A leucine on a helix of the target, a DUF2188 domain-containing protein from Rhodanobacteraceae, lay at the heart of the site, where framework residues and all three complementarity-determining regions (CDRs) of a 122-residue nanobody met it. Because structures and binding effects alike were model predictions, experiments might tell a different story.

Target sequence: MQRTILYVPFNASAHGQWTLRRNADLVGQFPTRDDAMRHALALITSIQNLPGHEVAIKVEEEDGVWRLA

Starting nanobody: QVQLQESGGGLVQAGGSLRLSCAASGNTSSIDIMGWYRQAPGKEREFVAGISRGGTTYYADSVKGRFTISRDNAKNTVYLQMNSLKPEDTAVYYCAVFENIGGGRLLPLDYWGQGTQVTVSS

Backbone model:
């Protein structure tokens, strides 16, 4: 069983850009957290189509705690 | 197990409106993001819109300004108001649910229902 985690960190860039990572790999940088989140939601179906793959989105909040908005 | 029941599809002329509904039932206590994906013939399934339990909304660029997502948390029901419909919006629309499994993790359901057909004629 392989698992892919799409990470949406809070304050991930000193230049005010929000990142999205697929496991350790940078997928992109976005002007807002909502844009990063939207892109993560858009990627879900392509990852779910891979045999034996699970996918989750992990979201960090502004207080440094990883939880849902 | 969560059960999803989609409704509200139909045939409509371009420029028209439709409202989709999806009710979730069963073990619903962990539901967070609810939303919609769509699949046109010969194309991959694509994200349309989502809404978190707290009310944060997400839209694909192709529908922003025309579609509005909302939810009734007490009924575990998500709605998609589709205005200014275009032939390009023709697709089967599928309800989606993401469960909060702790530690900031959202887990999508690993199955899709039958969906509801939306057909927009020119």
């Amino acid at each position: 069983m392989q698992r892919t985690i799409l990470y949406v960190p809070f304050n991930a860039s000193a230049h005010g850009q929000w990142t999205l990572r697929r496991n350790a790999d940078l997928v992109g940088q976005f002007p807002t957290r909502d844009d990063a989140m939207r892109h993560a939601l858009a990627l879900i179906t392509s990852i779910q189509n891979l045999p034996g793959h699970e996918v989750a989105i992990k979201v960090e909040e502004e207080d440094g705690v990883w939880r849902l908005a | 197990q969560v059960q999803l029941q989609e409704s509200g599809g139909g045939l409509v002329q371009a420029g028209g409106s439709l409202r989709l509904s999806c009710a979730a039932s069963g073990n619903t206590s962990s539901i967070d993001i609810m939303g919609w994906y769509r699949q046109a013939p010969g194309k991959e399934r694509e994200f349309v819109a989502g809404i978190s339990r707290g009310g944060t909304t997400y839209y694909a660029d192709s529908v922003k300004g025309r579609f509005t997502i909302s939810r009734d948390n007490a009924k575990n029901t998500v709605y998609l108001q589709m205005n200014s419909l275009k032939p390009e919006d023709t697709a089967v629309y599928y309800c989606a649910v993401f469960e909060n499994i702790g530690g900031g993790r959202l887990l999508p359901l690993d199955y899709w229902g039958q969906g509801t057909q939306v057909t927009v004629s020119s």

Numbering is sequential along each chain and follows no antibody scheme. In the starting model, binder I33, F47, Y58 and F98 surrounded that leucine, target L41. Binder D61 formed a salt bridge with target R38, and CDR3 made backbone hydrogen bonds to the neighboring target strand at I57 and V59. Each variant was built on the current lead and compared with it.

## Variant 1: Y58H

Binder Y58, in CDR2, rested against D34, M37 and L41 of the target helix. Its substitution by histidine was strongly disfavored by the calculation. The variant could not be placed reliably on the target, which suggested that the smaller, more polar ring was a poor cover for the methionine and leucine.

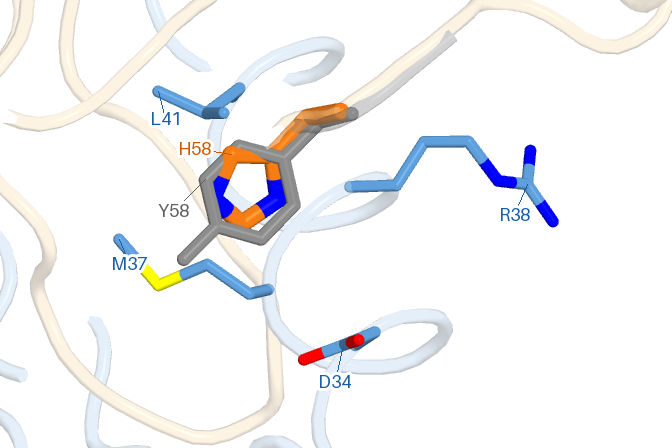
Y58H, overlaid on the earlier pose near target D34, M37, R38 and L41, with the old side chain gray, the new one orange and target residues blue. Dashes in these pictures mark polar contacts in a single prediction; the text goes by what most predictions agree on, which may be fewer bonds.

## Variant 2: P108W

The CDR3 proline contacted target I44, Q48 and V55. Tryptophan in its place brought a large predicted gain, and this variant became the current lead. The pose shifted, with W108 lying against target R3, E54, V55 and A56. Binder G104 gained a backbone hydrogen bond to target K58 and binder R105 one to target V59, while binder R45 lost its bond to target T45. Both the broad indole surface and the resettled loop may have contributed.

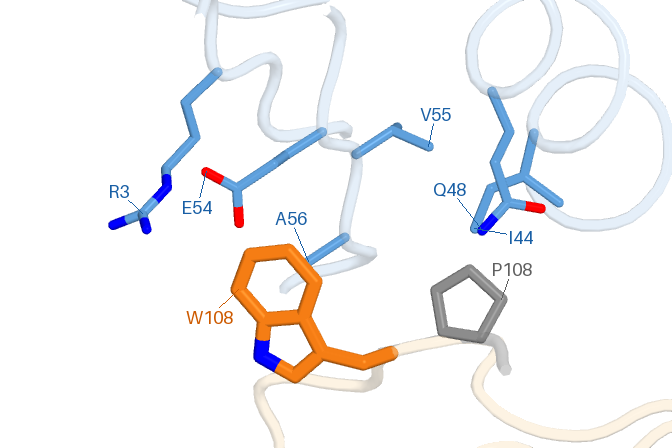
P108W with target R3, I44, Q48, E54, V55 and A56.

## Variant 3: Y58P

Proline replaced the binder tyrosine that covered target D34, M37 and L41. The predicted effect was strongly negative, and no dependable pose emerged. Proline removes both the aromatic ring and a backbone NH, so it may have disturbed CDR2 as well as the contact.

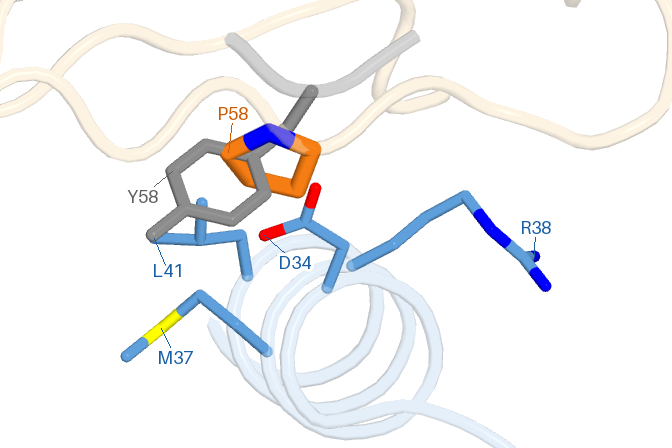
Y58P beside target D34, M37, R38 and L41.

## Variant 4: L106V

In the current lead, binder L106 touched target I5, A56 and K58. Shortening it to valine was essentially neutral by the score, and the leucine was kept. Valine reached only K58, and binder G104 lost its hydrogen bond to that residue, so these contacts appeared to matter little.

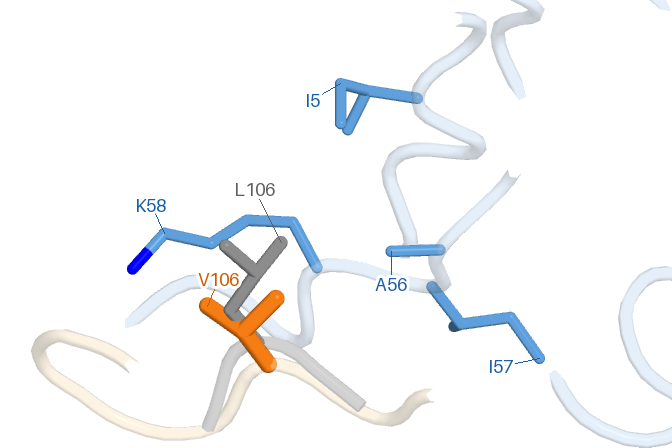
L106V with target I5, A56, I57 and K58.

## Variant 5: R105A

Binder R105 paired backbone to backbone with target V59 and lay against V59 and E61. The alanine variant was inferior by the score. A105 contacted only target W66; the pairing disappeared, as did the hydrogen bond from binder G104 and the contact of binder L107 with target V59. The long side chain probably helped to hold this stretch against the strand.

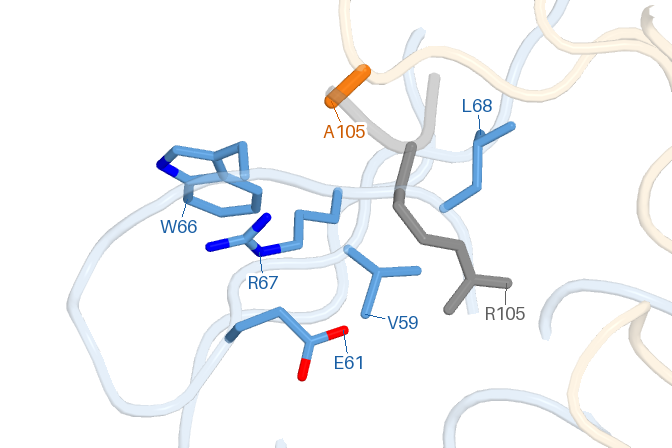
R105A among target V59, E61, W66, R67 and L68.

## Variant 6: R105I

The same arginine, with its contacts to target V59 and E61, was changed to isoleucine. A large predicted loss followed. I105 still touched V59, but the backbone bond was gone and the pose shifted, with binder L106 leaving target I5 and K58. A branched hydrophobic side chain apparently could not preserve the loop's alignment.

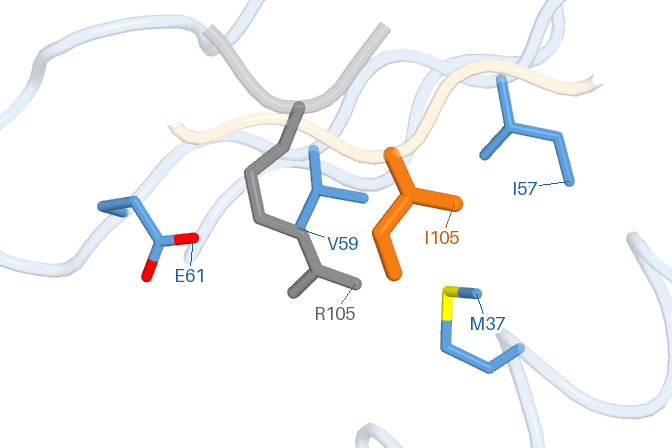
R105I with target M37, I57, V59 and E61.

## Variant 7: W108D

Aspartate replaced the binder tryptophan that spanned target R3, E54, V55 and A56. This was computed to be highly unfavorable. D108 only grazed V55 and A56, and binder L106 lost contact with target I5. The short side chain gave up most of the contact surface, and its charge may have been unwelcome near target E54.

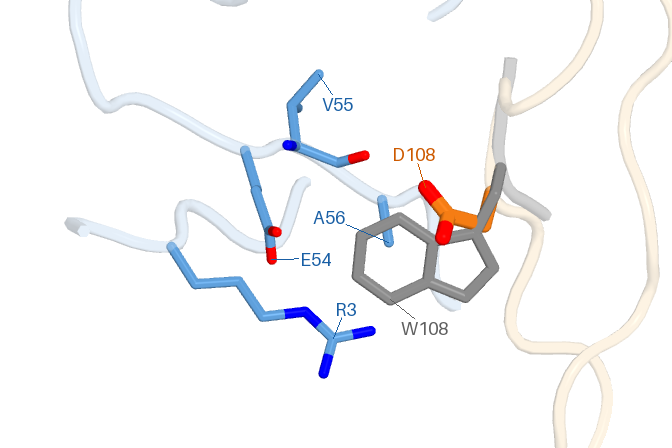
W108D with target R3, E54, V55 and A56.

## Variant 8: Y59E, W108R and D110K

Three binder residues changed together: Y59, which only brushed target R38; W108, which covered target R3 and E54 to A56; and D110, which had no lasting target contact. The combination was favored by the calculation, and all three substitutions passed into the current lead. R108 formed a salt bridge with target E54, although it also lay near the like charge of target R3. E59 remained marginal and K110 made no persistent contact. The salt bridge was a plausible contributor, but no substitution was tested alone.

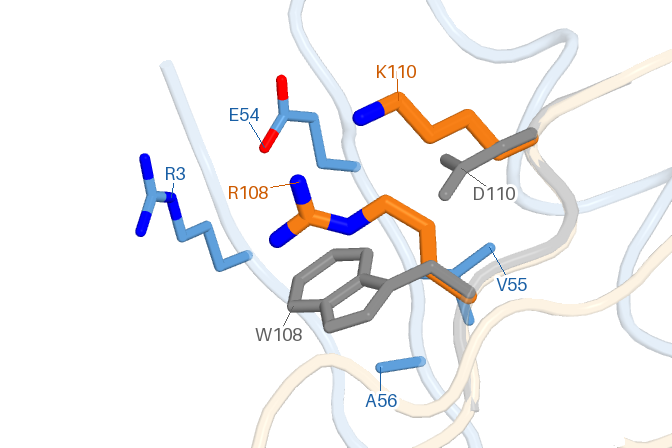
W108R and D110K, shown with target R3, E54, V55 and A56.

## Variant 9: R108V

Binder R108, bridged to target E54 and close to target R3, became valine. The variant was far inferior by the score. Valine lost the salt bridge and scarcely met target V55 and A56. Together with the proline and aspartate results, this suggested that the position needed a long or large side chain able to reach E54.

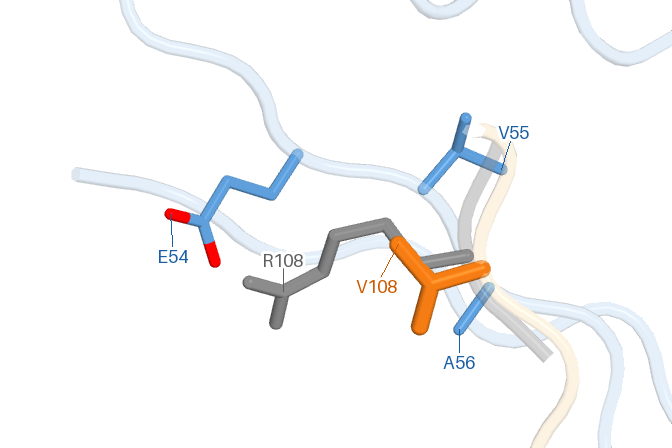
R108V near target E54, V55 and A56.

## Variant 10: R105M

In the current lead, binder R105 both hydrogen-bonded to the backbone of target V59 and packed against that residue. With methionine, the predicted effect was negative. The backbone bond survived but the packing did not, implying that length alone could not reproduce the fit of arginine.

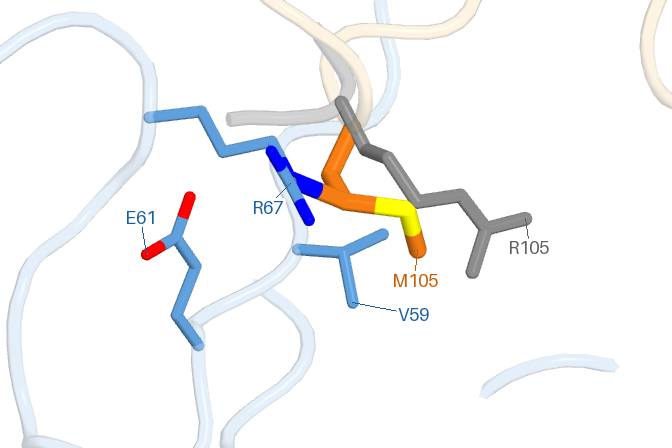
R105M with target V59, E61 and R67.

## Variant 11: Y58T

Threonine was substituted for the binder tyrosine lying on target D34, M37 and L41. The calculation disfavored the change. T58 hydrogen-bonded to target D34 and touched R38 and W66, but left M37 and L41. The new bond may have softened the loss without making up for the ring.

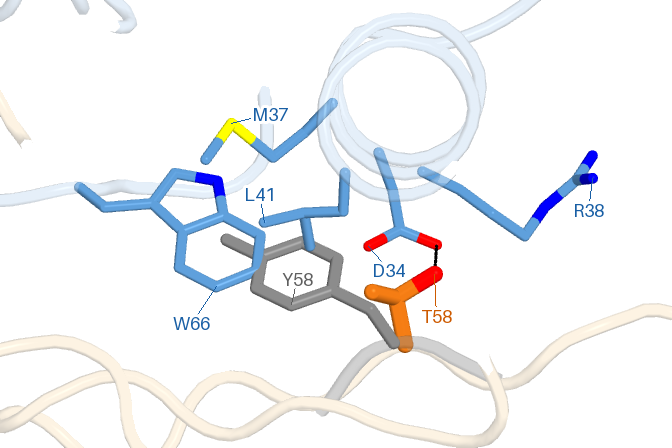
Y58T with target D34, M37, R38, L41 and W66.

## Variant 12: R105G

Glycine removed the side chain of binder R105, the partner of target V59. The result was a large predicted loss. G105 made only glancing contact with target I57, K58, V59 and W66, and the backbone bond was absent. Added flexibility probably compounded the loss of packing.

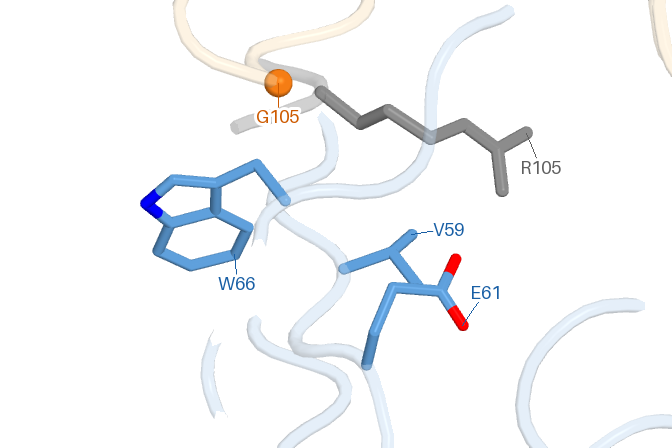
R105G near target V59, E61 and W66.

## Variant 13: L109E

Binder L109 sat against target I44 and Q48, with a backbone hydrogen bond to Q48. Glutamate here was computed to be very unfavorable. E109 kept no stable contact, the pose shifted, and binder R105 lost its hold on target V59. The likely cause was the cost of placing a charge against the nonpolar I44.

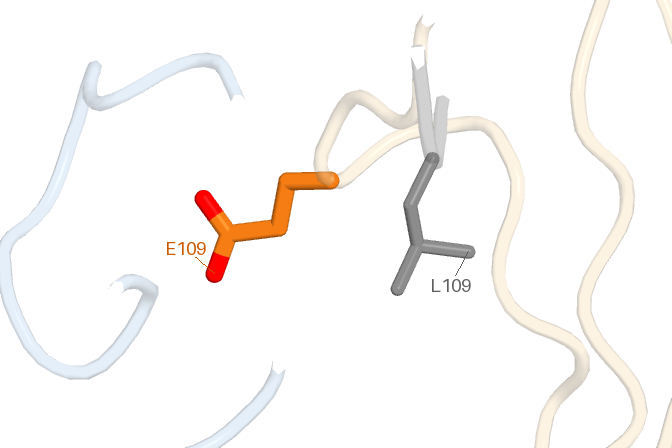
L109E, with the old binder overlaid on the new pose and no target residue near enough to draw.

## Variant 14: Y58P

Proline was tried in the newer lead, where binder Y58 still covered target D34, M37 and L41. It was strongly disfavored by the calculation. This time a pose was obtained, with P58 touching target M37, R38 and L41, although binder R105 no longer packed against target V59. Merely touching the hydrophobic patch seemed insufficient without tyrosine's broad ring.

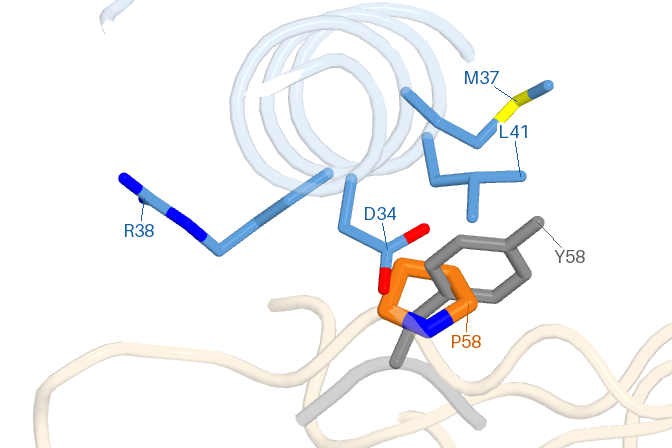
Y58P with target D34, M37, R38 and L41.

## Variant 15: L107I

Binder L107 paired with the backbone of target I57 and contacted target V59. Isoleucine made no appreciable predicted difference and was not carried forward. The backbone bond persisted while the packing moved from V59 to I57, so one hydrophobic contact seemed to compensate for the other.

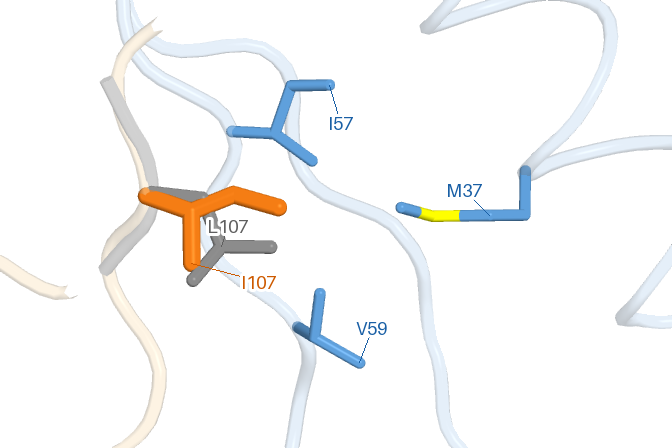
L107I with target M37, I57 and V59.

## Variant 16: Y58V

Valine took the place of binder Y58 over target D34, M37 and L41. By the score, the variant was much inferior. V58 touched target R38 and W66 instead, binder S52 also met W66, and binder R105 lost both interactions with target V59. Hydrophobicity without the ring's reach appeared inadequate.

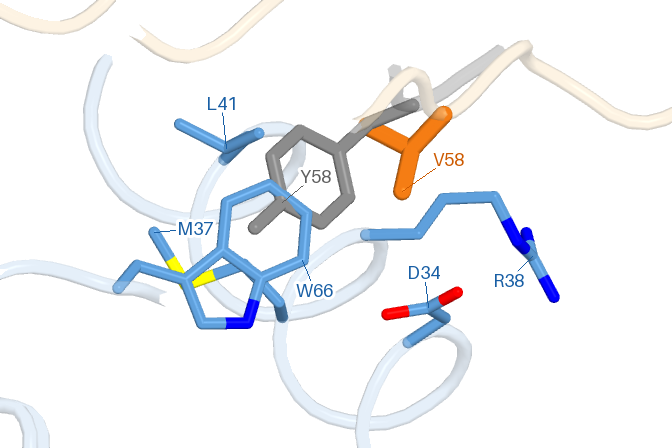
Y58V with target D34, M37, R38, L41 and W66.

## Variant 17: Y58A

Alanine reduced the same binder tyrosine, which spanned target D34, M37 and L41, to a methyl side chain. The predicted loss was large, and the model settled on no reliable pose. This was consistent with the ring anchoring CDR2 to the helix.

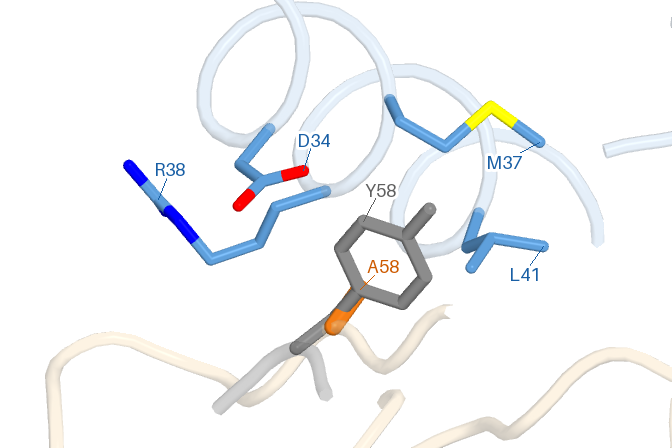
Y58A beside target D34, M37, R38 and L41.

## Variant 18: G103P

Binder G103, in CDR3, only skimmed target K58. The predicted effect of proline was positive, and the variant became the current lead. P103 made a backbone hydrogen bond to K58, necessarily through its carbonyl, and contact with target R38 passed from binder F47 to binder Y58. Proline may have stiffened the glycine-rich loop in a shape suited to the strand.

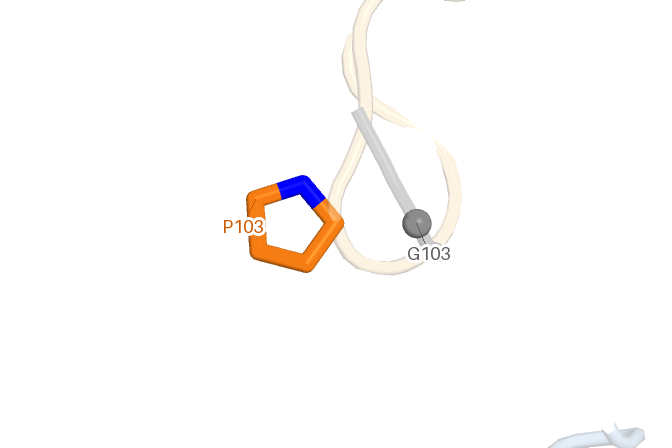
G103P, with no target residue close enough to be shown.

## What the predictions favor

The G103P variant was the best design overall and was computed to be far superior to the start, with a confidently modelled interface. Its net substitutions were Y59E, G103P, P108R and D110K.

Final nanobody: QVQLQESGGGLVQAGGSLRLSCAASGNTSSIDIMGWYRQAPGKEREFVAGISRGGTTYEADSVKGRFTISRDNAKNTVYLQMNSLKPEDTAVYYCAVFENIGPGRLLRLKYWGQGTQVTVSS

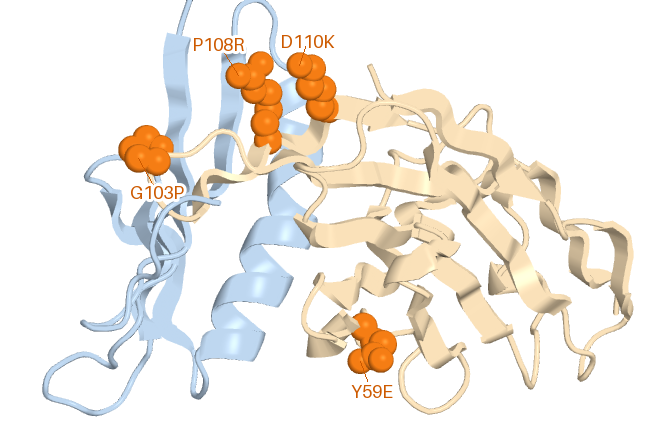
The final complex, with the target pale blue, the binder pale orange and side chains that differ from the start as orange spheres.

On the target helix, the predictions favored tyrosine at binder position 58, covering target D34, M37 and L41; every replacement tried was inferior. Binder L109 suited target I44 and Q48, where glutamate was disfavored. Binder I33, Y37, F47, F98 and W112 around target L41 to T45, and the salt bridge from binder D61 to target R38, also featured in the final model but were never varied.

Along the target strand, the calculation favored a CDR3 with backbone bonds from binder 105 to target V59 and from binder 107 to target I57, supported by proline at 103. Arginine was preferred at 105, while 106 and 107 each tolerated a similar aliphatic residue. Position 108 favored a large side chain, either tryptophan or, alongside Y59E and D110K, arginine, although the bridge to target E54 was not among the final model's steady contacts. The predictions argued against shrinking binder 58, 105 or 108, and against acidic residues at 108 or 109.